# Side-chain swaps in a minibinder against uracil phosphoribosyltransferase

The target is uracil phosphoribosyltransferase from Caulobacter sp.

Target sequence: MQGVTIVDHPLVRHKLTRMRDKQTSTKTFRALMRETATLLCYEVTRALPTHTVEIETPVGPTKAEEISGKKMVFAPILRAGLGMAEGMLDLVPSARVAHIGLFRDPVSLEAVEYYYKTPDDIADRLVIVVDPMLATGHTAVAAIARLKRSGVTDLRFVCLVASVQGVETLRAAHPDVPIWTAAVDAELNDHGYIVPGLGDAGDRTFGTR

Starting binder sequence: GEVEIVFSLEEAILFLKLFLKVADPKERKKYEKWLKLSQENIDSDMEIKAFFDPKDPKGPNSRFELRKATDKKRNQ

This is the structural model for those sequences.
Amino acid sequence: MQGVTIVDHPLVRHKLTRMRDKQTSTKTFRALMRETATLLCYEVTRALPTHTVEIETPVGPTKAEEISGKKMVFAPILRAGLGMAEGMLDLVPSARVAHIGLFRDPVSLEAVEYYYKTPDDIADRLVIVVDPMLATGHTAVAAIARLKRSGVTDLRFVCLVASVQGVETLRAAHPDVPIWTAAVDAELNDHGYIVPGLGDAGDRTFGTR
Amino acid sequence: GEVEIVFSLEEAILFLKLFLKVADPKERKKYEKWLKLSQENIDSDMEIKAFFDPKDPKGPNSRFELRKATDKKRNQ
């Protein structure tokens, strides 16, 4: 799939298998989500630009590399994205965080923003939008559009599992935004859940329902 | 009207921790208070109800209530 990276690593495959397993406890599921998000963050940042700096080690001076530009921003889509943001911050503790709260208005069927809090200079930063599931794609499309209205131009989307439909929807609306995921599943059920998926990631992370 | 979101205390703790990474200095006390309150009540059947105003989604107008979990949780 163009613009989609399926992260191909045995640790990612193993952890996702455990998260898919219905017998996996809430505590273990949350730990696996956090760990997998760390691994996905590692992959999504593979091509970050660096620049040379001069430093001094305890043994002497050397030239080394640092990541160029401003600190990146993780933008979890509330609520389920919070669990992934934890794992990404484990790897990049200096990152900033943006919060995006959206729901679908049952009457107008449009995404309604109920919360949006970002660093003031977010337009100058790499923003990684995070949601464990890319199902229909509608929430991801709306979140990315909102960030673009804030002037953000360097955007990436990361999820645990995507559907083919969700990928197509997001790619059609935002072809400039690459997607990283651990898996792409073929179908959605009648309720909009990814099949085989892993259930409702928010419920499985927080023990709701 | 306001948008109401209900968080379990586990959700609220995570939300508030991450929210504090973007909080304005004048709002930090509010979010730290609610984080502490959520942590102190973690072993209870309490939950957090958050209220957001879609007309001011960036604003500090969000507010929170600690309340007993609803019958829906108890009934499935």

All structures and binding effects described here are computed predictions, and none has been measured.

## Round 1: K21Y

Lys21, in the binder's first helix, rests against target Leu89 and Val97. What happens when it becomes tyrosine?

Result: The predicted effect is neutral, and the starting sequence remains the working design. Tyr21 touches the same hydrophobic residues, which suggests that lysine's carbon chain already covers them about as well as a ring does.

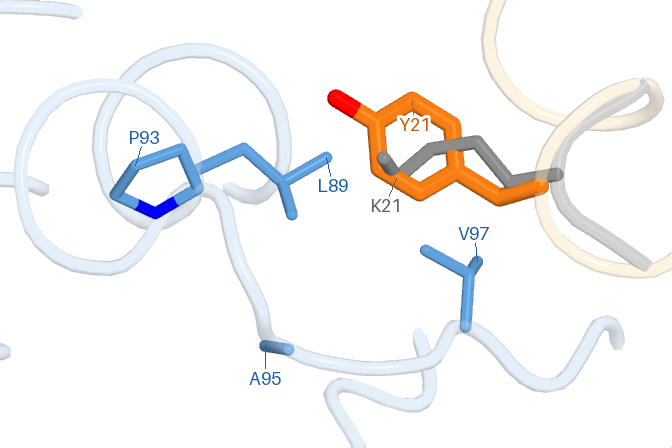
K21Y beside target Leu89, Pro93, Ala95 and Val97, with the old side chain gray, the new one orange and target residues blue. Dashes in these pictures mark polar contacts in a single prediction; the text follows the consensus of the predictions, so the two can differ.

## Round 2: P57E

Binder Pro57 lies in a loop against target Glu113 and Tyr115. How does a flexible, charged glutamate fare there?

Result: The prediction hardly moves, so proline stays. Glu57 makes no lasting target contact, but binder Pro60 now meets target Tyr115 and Tyr116. The loop may compensate by presenting another proline.

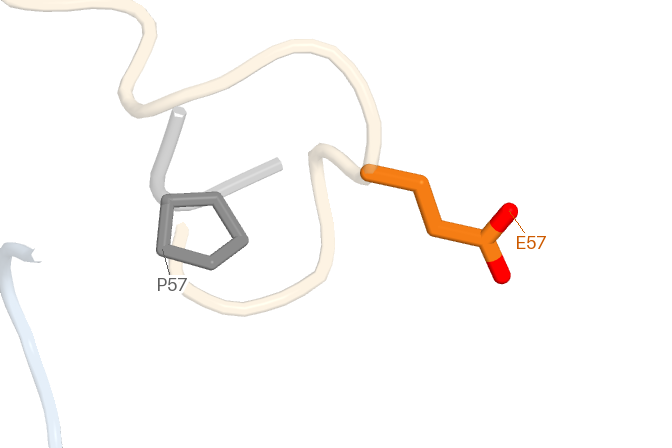
P57E, with the earlier binder superimposed on the new pose and no target residue near enough to draw.

## Round 3: D24M

Asp24, in a binder loop, has no stable partner on the target. Does hydrophobic methionine change anything?

Result: The swap is predicted to be neutral and is not kept. Met24 leans on target Lys117, while binder Lys21 pairs with target Asp90 but also approaches the positively charged target Arg34. These changes may be minor, or may cancel.

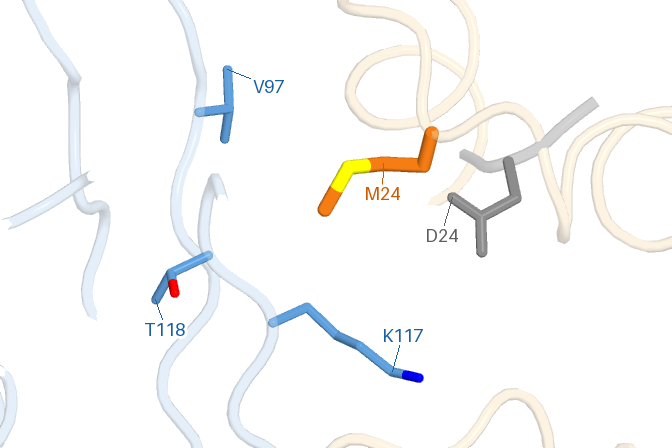
D24M near target Val97, Lys117 and Thr118, with the earlier binder overlaid on the new pose.

## Round 4: V3W/I5V/L14W/K21Q

In the binder's first strand, Val3 touches target Phe103 and Tyr114, and Ile5 touches Tyr114. In its first helix, Leu14 meets target Leu82, Glu86 and Phe206, and Lys21 meets target Leu89 and Val97. What follows from swapping all four?

Result: The predicted effect is negative, and the swaps are dropped. The binder has no reliable modelled placement, so new contacts cannot be read. The tryptophans may crowd sites suited to smaller side chains, but no single swap can be blamed.

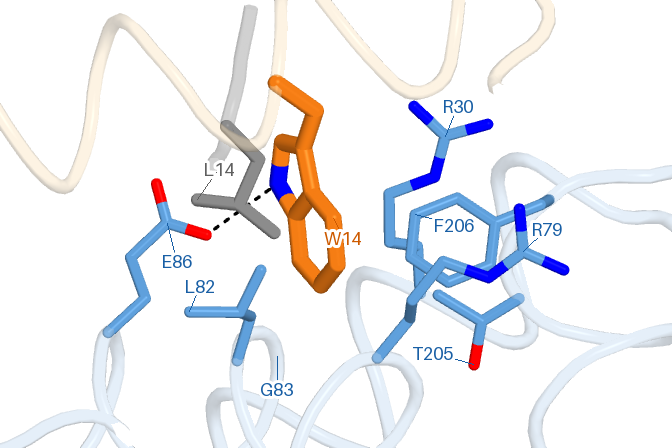
L14W among target Arg30, Arg79, Leu82, Glu86 and Phe206.

## Round 5: E65I

Glu65, in the binder's third strand, makes no consistent target contact. Does isoleucine, a common strand residue, make a difference?

Result: Essentially no effect is predicted, and Glu65 stays. Ile65 does not engage the target either, which probably explains the outcome despite some shuffling of contacts elsewhere.

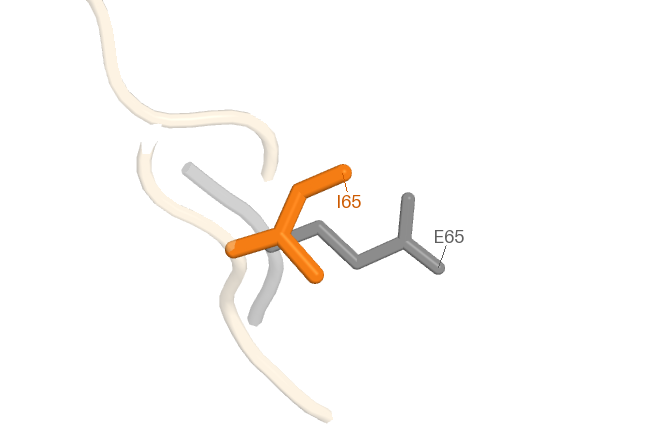
E65I, with no target residue within drawing distance.

## Round 6: L14I/K21Y/K49V/N61K

Binder Leu14 sits against target Leu82, Glu86 and Phe206, and binder Lys21 against target Leu89 and Val97. The binder's Lys49 (second strand) and Asn61 (loop) lack regular target partners. How does this combination do?

Result: Its predicted effect is negative, with no dependable bound arrangement, so the working design stands. K21Y alone is neutral in round 1, which points to the other swaps or their combination. Isoleucine's branch near the backbone might fit the helix poorly at position 14, but that swap is not isolated.

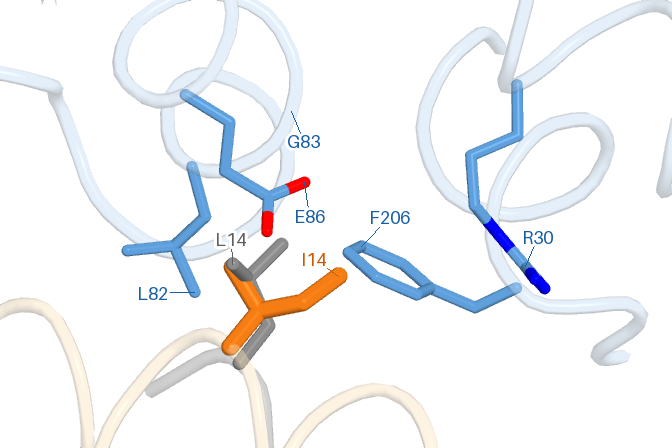
L14I with target Arg30, Leu82, Gly83, Glu86 and Phe206.

## Round 7: E11Q

Glu11, in the binder's first helix, lies against target Arg79 and Phe206 and forms a salt bridge with that arginine. What does uncharged glutamine do?

Result: The predicted effect is negligible, and Glu11 is retained. Gln11 loses the salt bridge but touches both residues, and binder Ser8 gains a hydrogen bond to the backbone of target Phe206. Shape may matter more than charge here, or the new bond may offset the loss.

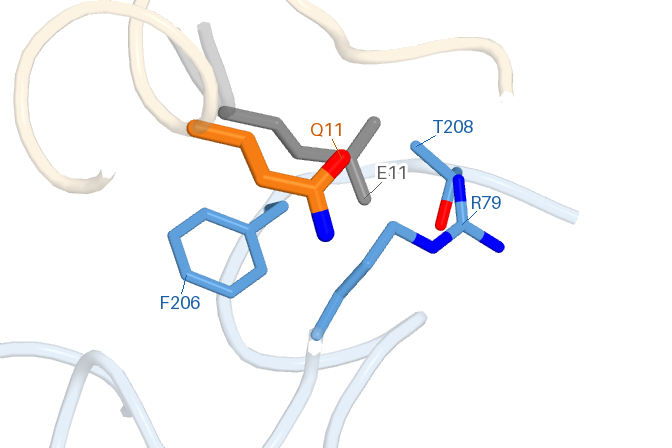
E11Q next to target Arg79, Phe206 and Thr208.

## Round 8: F19L

Phe19, in the binder's first helix, contacts target His99 and Tyr115, and its backbone hydrogen-bonds to His99. How does the smaller leucine compare?

Result: The predicted effect is strongly positive, and F19L enters the working design. Leu19 keeps both neighbours, though without the hydrogen bond. Binder Val22 shifts from target Val97 to Thr118, binder Ile5 reaches target Arg79, and binder Ser8 bonds to the backbone of target Phe206. Leucine plausibly lets the helix settle more comfortably than the bulky ring allows.

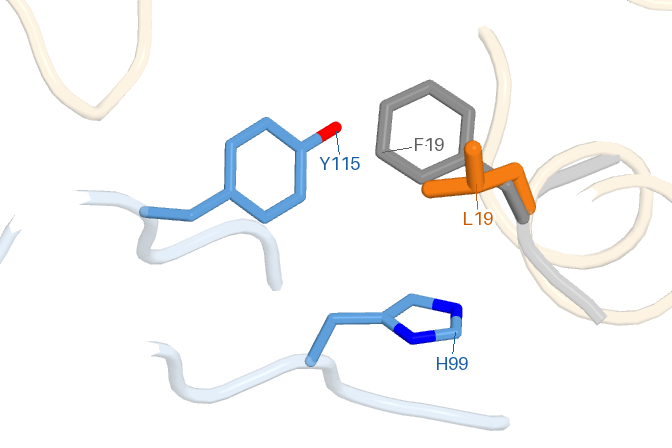
F19L alongside target His99 and Tyr115.

## Round 9: L14V

Binder Leu14 still spans target Leu82, Glu86 and Phe206 from the first helix. What if it is shortened to valine?

Result: A slightly negative effect is predicted, so leucine stays. Val14 keeps Leu82 and Glu86 but loses Phe206, as does binder Ser8. Leucine's extra reach appears useful, and valine is also less suited to helices.

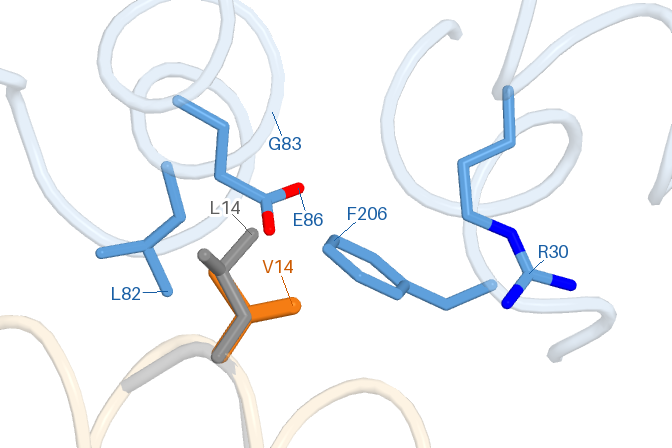
L14V amid target Arg30, Leu82, Gly83, Glu86 and Phe206.

## Round 10: K21M

In the working design, Lys21 touches target Leu89 and Val97 and hydrogen-bonds to the backbone of target Pro93. How does methionine, similar in length but uncharged, perform?

Result: The predicted effect is neutral, and the swap is set aside. Met21 retains the hydrophobic contacts and gives up the hydrogen bond. As with tyrosine, covering the patch seems to be enough.

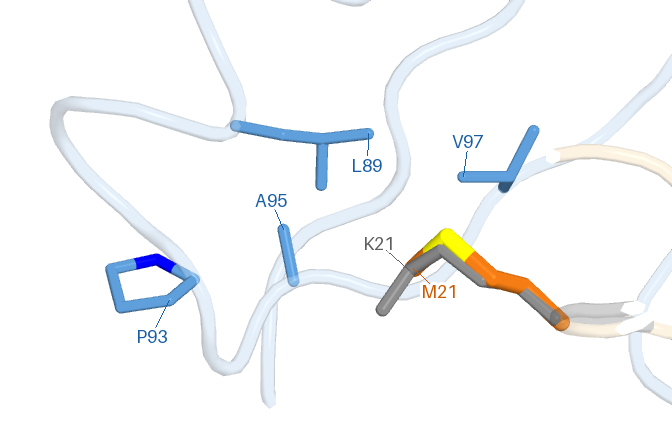
K21M facing target Leu89, Pro93, Ala95 and Val97.

## Round 11: E10W/V22K/F52M/P54K

In the binder's first helix, Glu10 grazes target Arg30 and Phe206, and Val22 contacts target Lys117, Thr118 and Pro119. Binder Phe52 (second strand) meets target Tyr114 and Tyr115, and binder Pro54 (loop) meets target Val112 and Tyr114. What do these swaps do together?

Result: The predicted effect is strongly negative, no trustworthy pose emerges, and none is kept. Lys22 could be repelled by target Lys117, and replacing Phe52 and Pro54 could disturb packing on the tyrosines. The individual contributions cannot be separated.

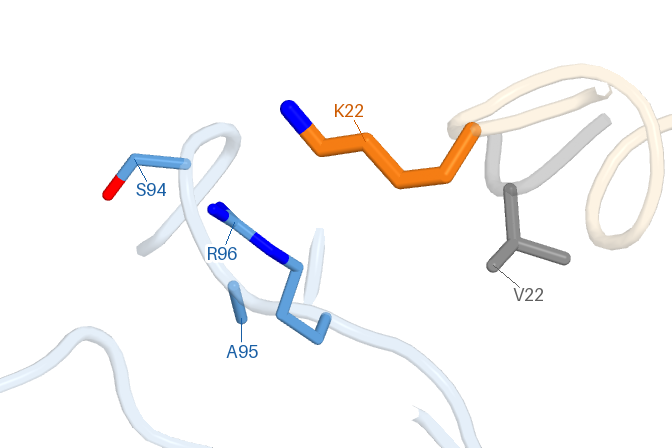
V22K near target Ser94, Ala95 and Arg96, with the earlier binder superimposed on the new pose.

## Round 12: P57E

With Leu19 in place, binder Pro57 touches target Glu113 and Tyr115 and shares a backbone hydrogen bond with target Tyr116. How does glutamate fare in this setting?

Result: Again the prediction is about level, and Pro57 remains. Glu57 disengages, while binder Pro60 meets target Tyr114 and Tyr115 and binder Phe15 also reaches Tyr115. As in round 2, other residues seem to fill in.

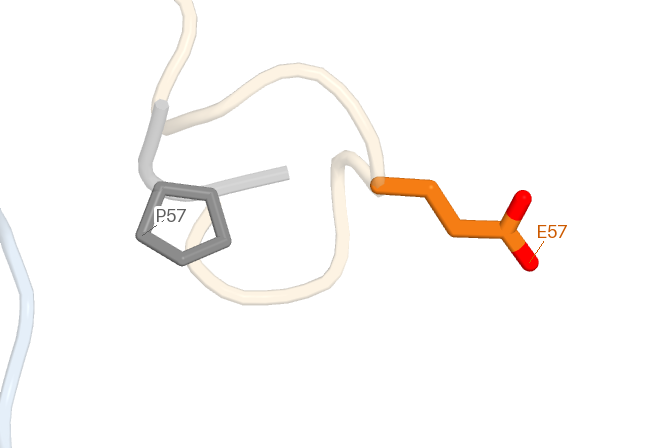
P57E, with the earlier binder overlaid on the new pose and no target residue close enough to show.

## Round 13: E11T/L14W/F52Y/K58V

Binder Glu11 pairs with target Arg79 and touches Phe206, while binder Leu14 contacts target Leu82, Glu86 and Phe206. Binder Phe52 lies on target Tyr114 and Tyr115, and the binder's loop residue Lys58 touches target Tyr116 near target Arg146. What comes of replacing them all?

Result: A large negative effect is predicted, and the working design is unchanged. The binder cannot be placed with confidence. L14W also appears in the unfavorable round 4, making crowding at position 14 a reasonable suspicion, although it is never tested alone.

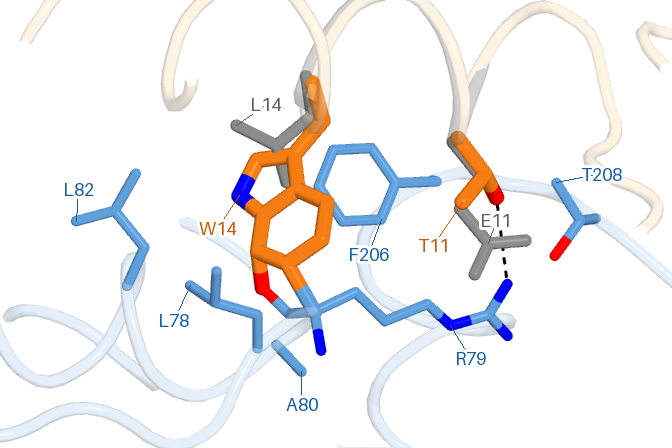
L14W and E11T near target Leu78, Arg79, Leu82 and Phe206, with the earlier binder superimposed on the new pose.

## Round 14: S62V

Ser62, in a binder loop, has no persistent contact with the target. Does valine alter the prediction?

Result: The predicted effect is positive and large, and S62V joins F19L in the working design. Val62 and binder Pro60 both gain contact with target Tyr115. Better hydrophobic cover of that ring probably outweighs the contacts lost at target Arg79 and Val112.

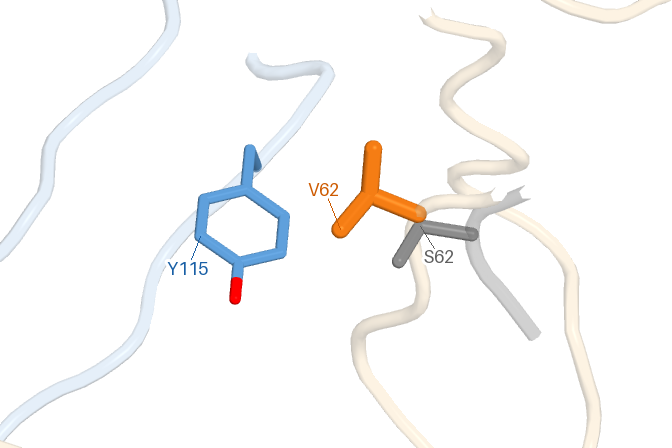
S62V beside target Tyr115.

## Round 15: S8P/K21Y/D24T/P60N

In the binder's loops, Ser8 brushes target Phe206 and Thr208, Asp24 now forms a salt bridge with target Lys117, and Pro60 touches target Tyr115 and Tyr116. Binder Lys21 contacts target Leu89 and Val97 and bonds to the target backbone at Pro93 and Ala95. What is the net effect of these swaps?

Result: The predicted effect is slightly positive, and all four are kept. Pro8 rests on Thr208, Tyr21 covers Leu89 and Val97, Thr24 only skims Lys117, and Asn60 leaves the interface. Binder Ile5 and Phe7 regain target Arg79. Added packing may narrowly outweigh the lost interactions, but no one swap can take the credit.

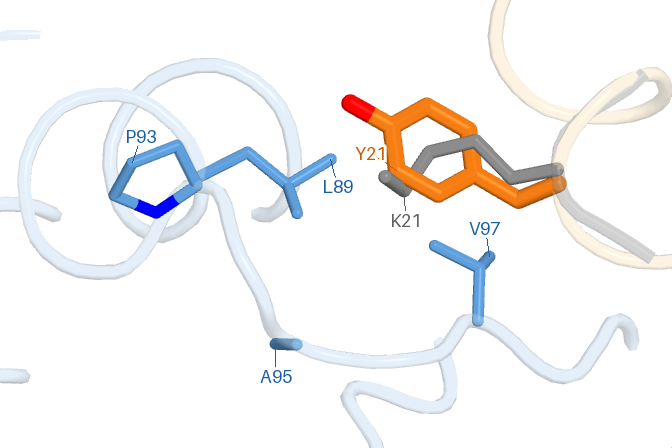
K21Y with target Leu89, Pro93, Ala95 and Val97.

## The resulting design

The best design overall carries S8P/F19L/K21Y/D24T/P60N/S62V, and the predicted effect relative to the start is strongly positive.

Final binder sequence: GEVEIVFPLEEAILFLKLLLYVATPKERKKYEKWLKLSQENIDSDMEIKAFFDPKDPKGNNVRFELRKATDKKRNQ

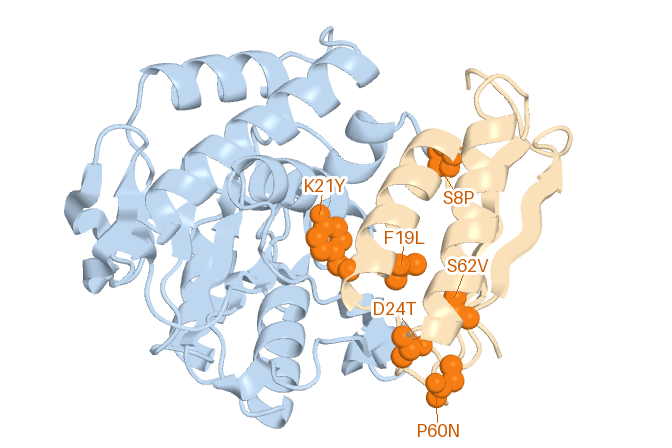
The whole final complex, with the target pale blue, the binder pale orange and side chains that differ from the start as orange spheres.

## What this target wants from a binder

The predictions favor a helix with a well-fitted hydrophobic face. Binder Leu14, Phe15 and Leu18 gather around target Leu82, and binder Val22 meets target Lys117 through Pro119. Leucine is much preferred to phenylalanine at binder position 19, against target His99 and Tyr115, and slightly preferred to valine at position 14.

They also favor nonpolar cover for the target's tyrosines. Binder Val3, Ile5, Phe52 and Pro54 contact Tyr114, while binder Leu19, Phe52, Pro57 and Val62 contact Tyr115. Both large predicted gains involve residues touching Tyr115.

Binder Glu10, Glu11 and Glu27 complement target Arg30, Arg79 and Lys117, respectively, although glutamine serves about as well at position 11. Binder position 21 accepts lysine, methionine or tyrosine, all able to reach target Leu89 and Val97.

The predictions argue against shortening binder Leu14 or replacing several hydrophobic contact residues at once. Every variant that changes Leu14 fares worse, though only valine is tested alone.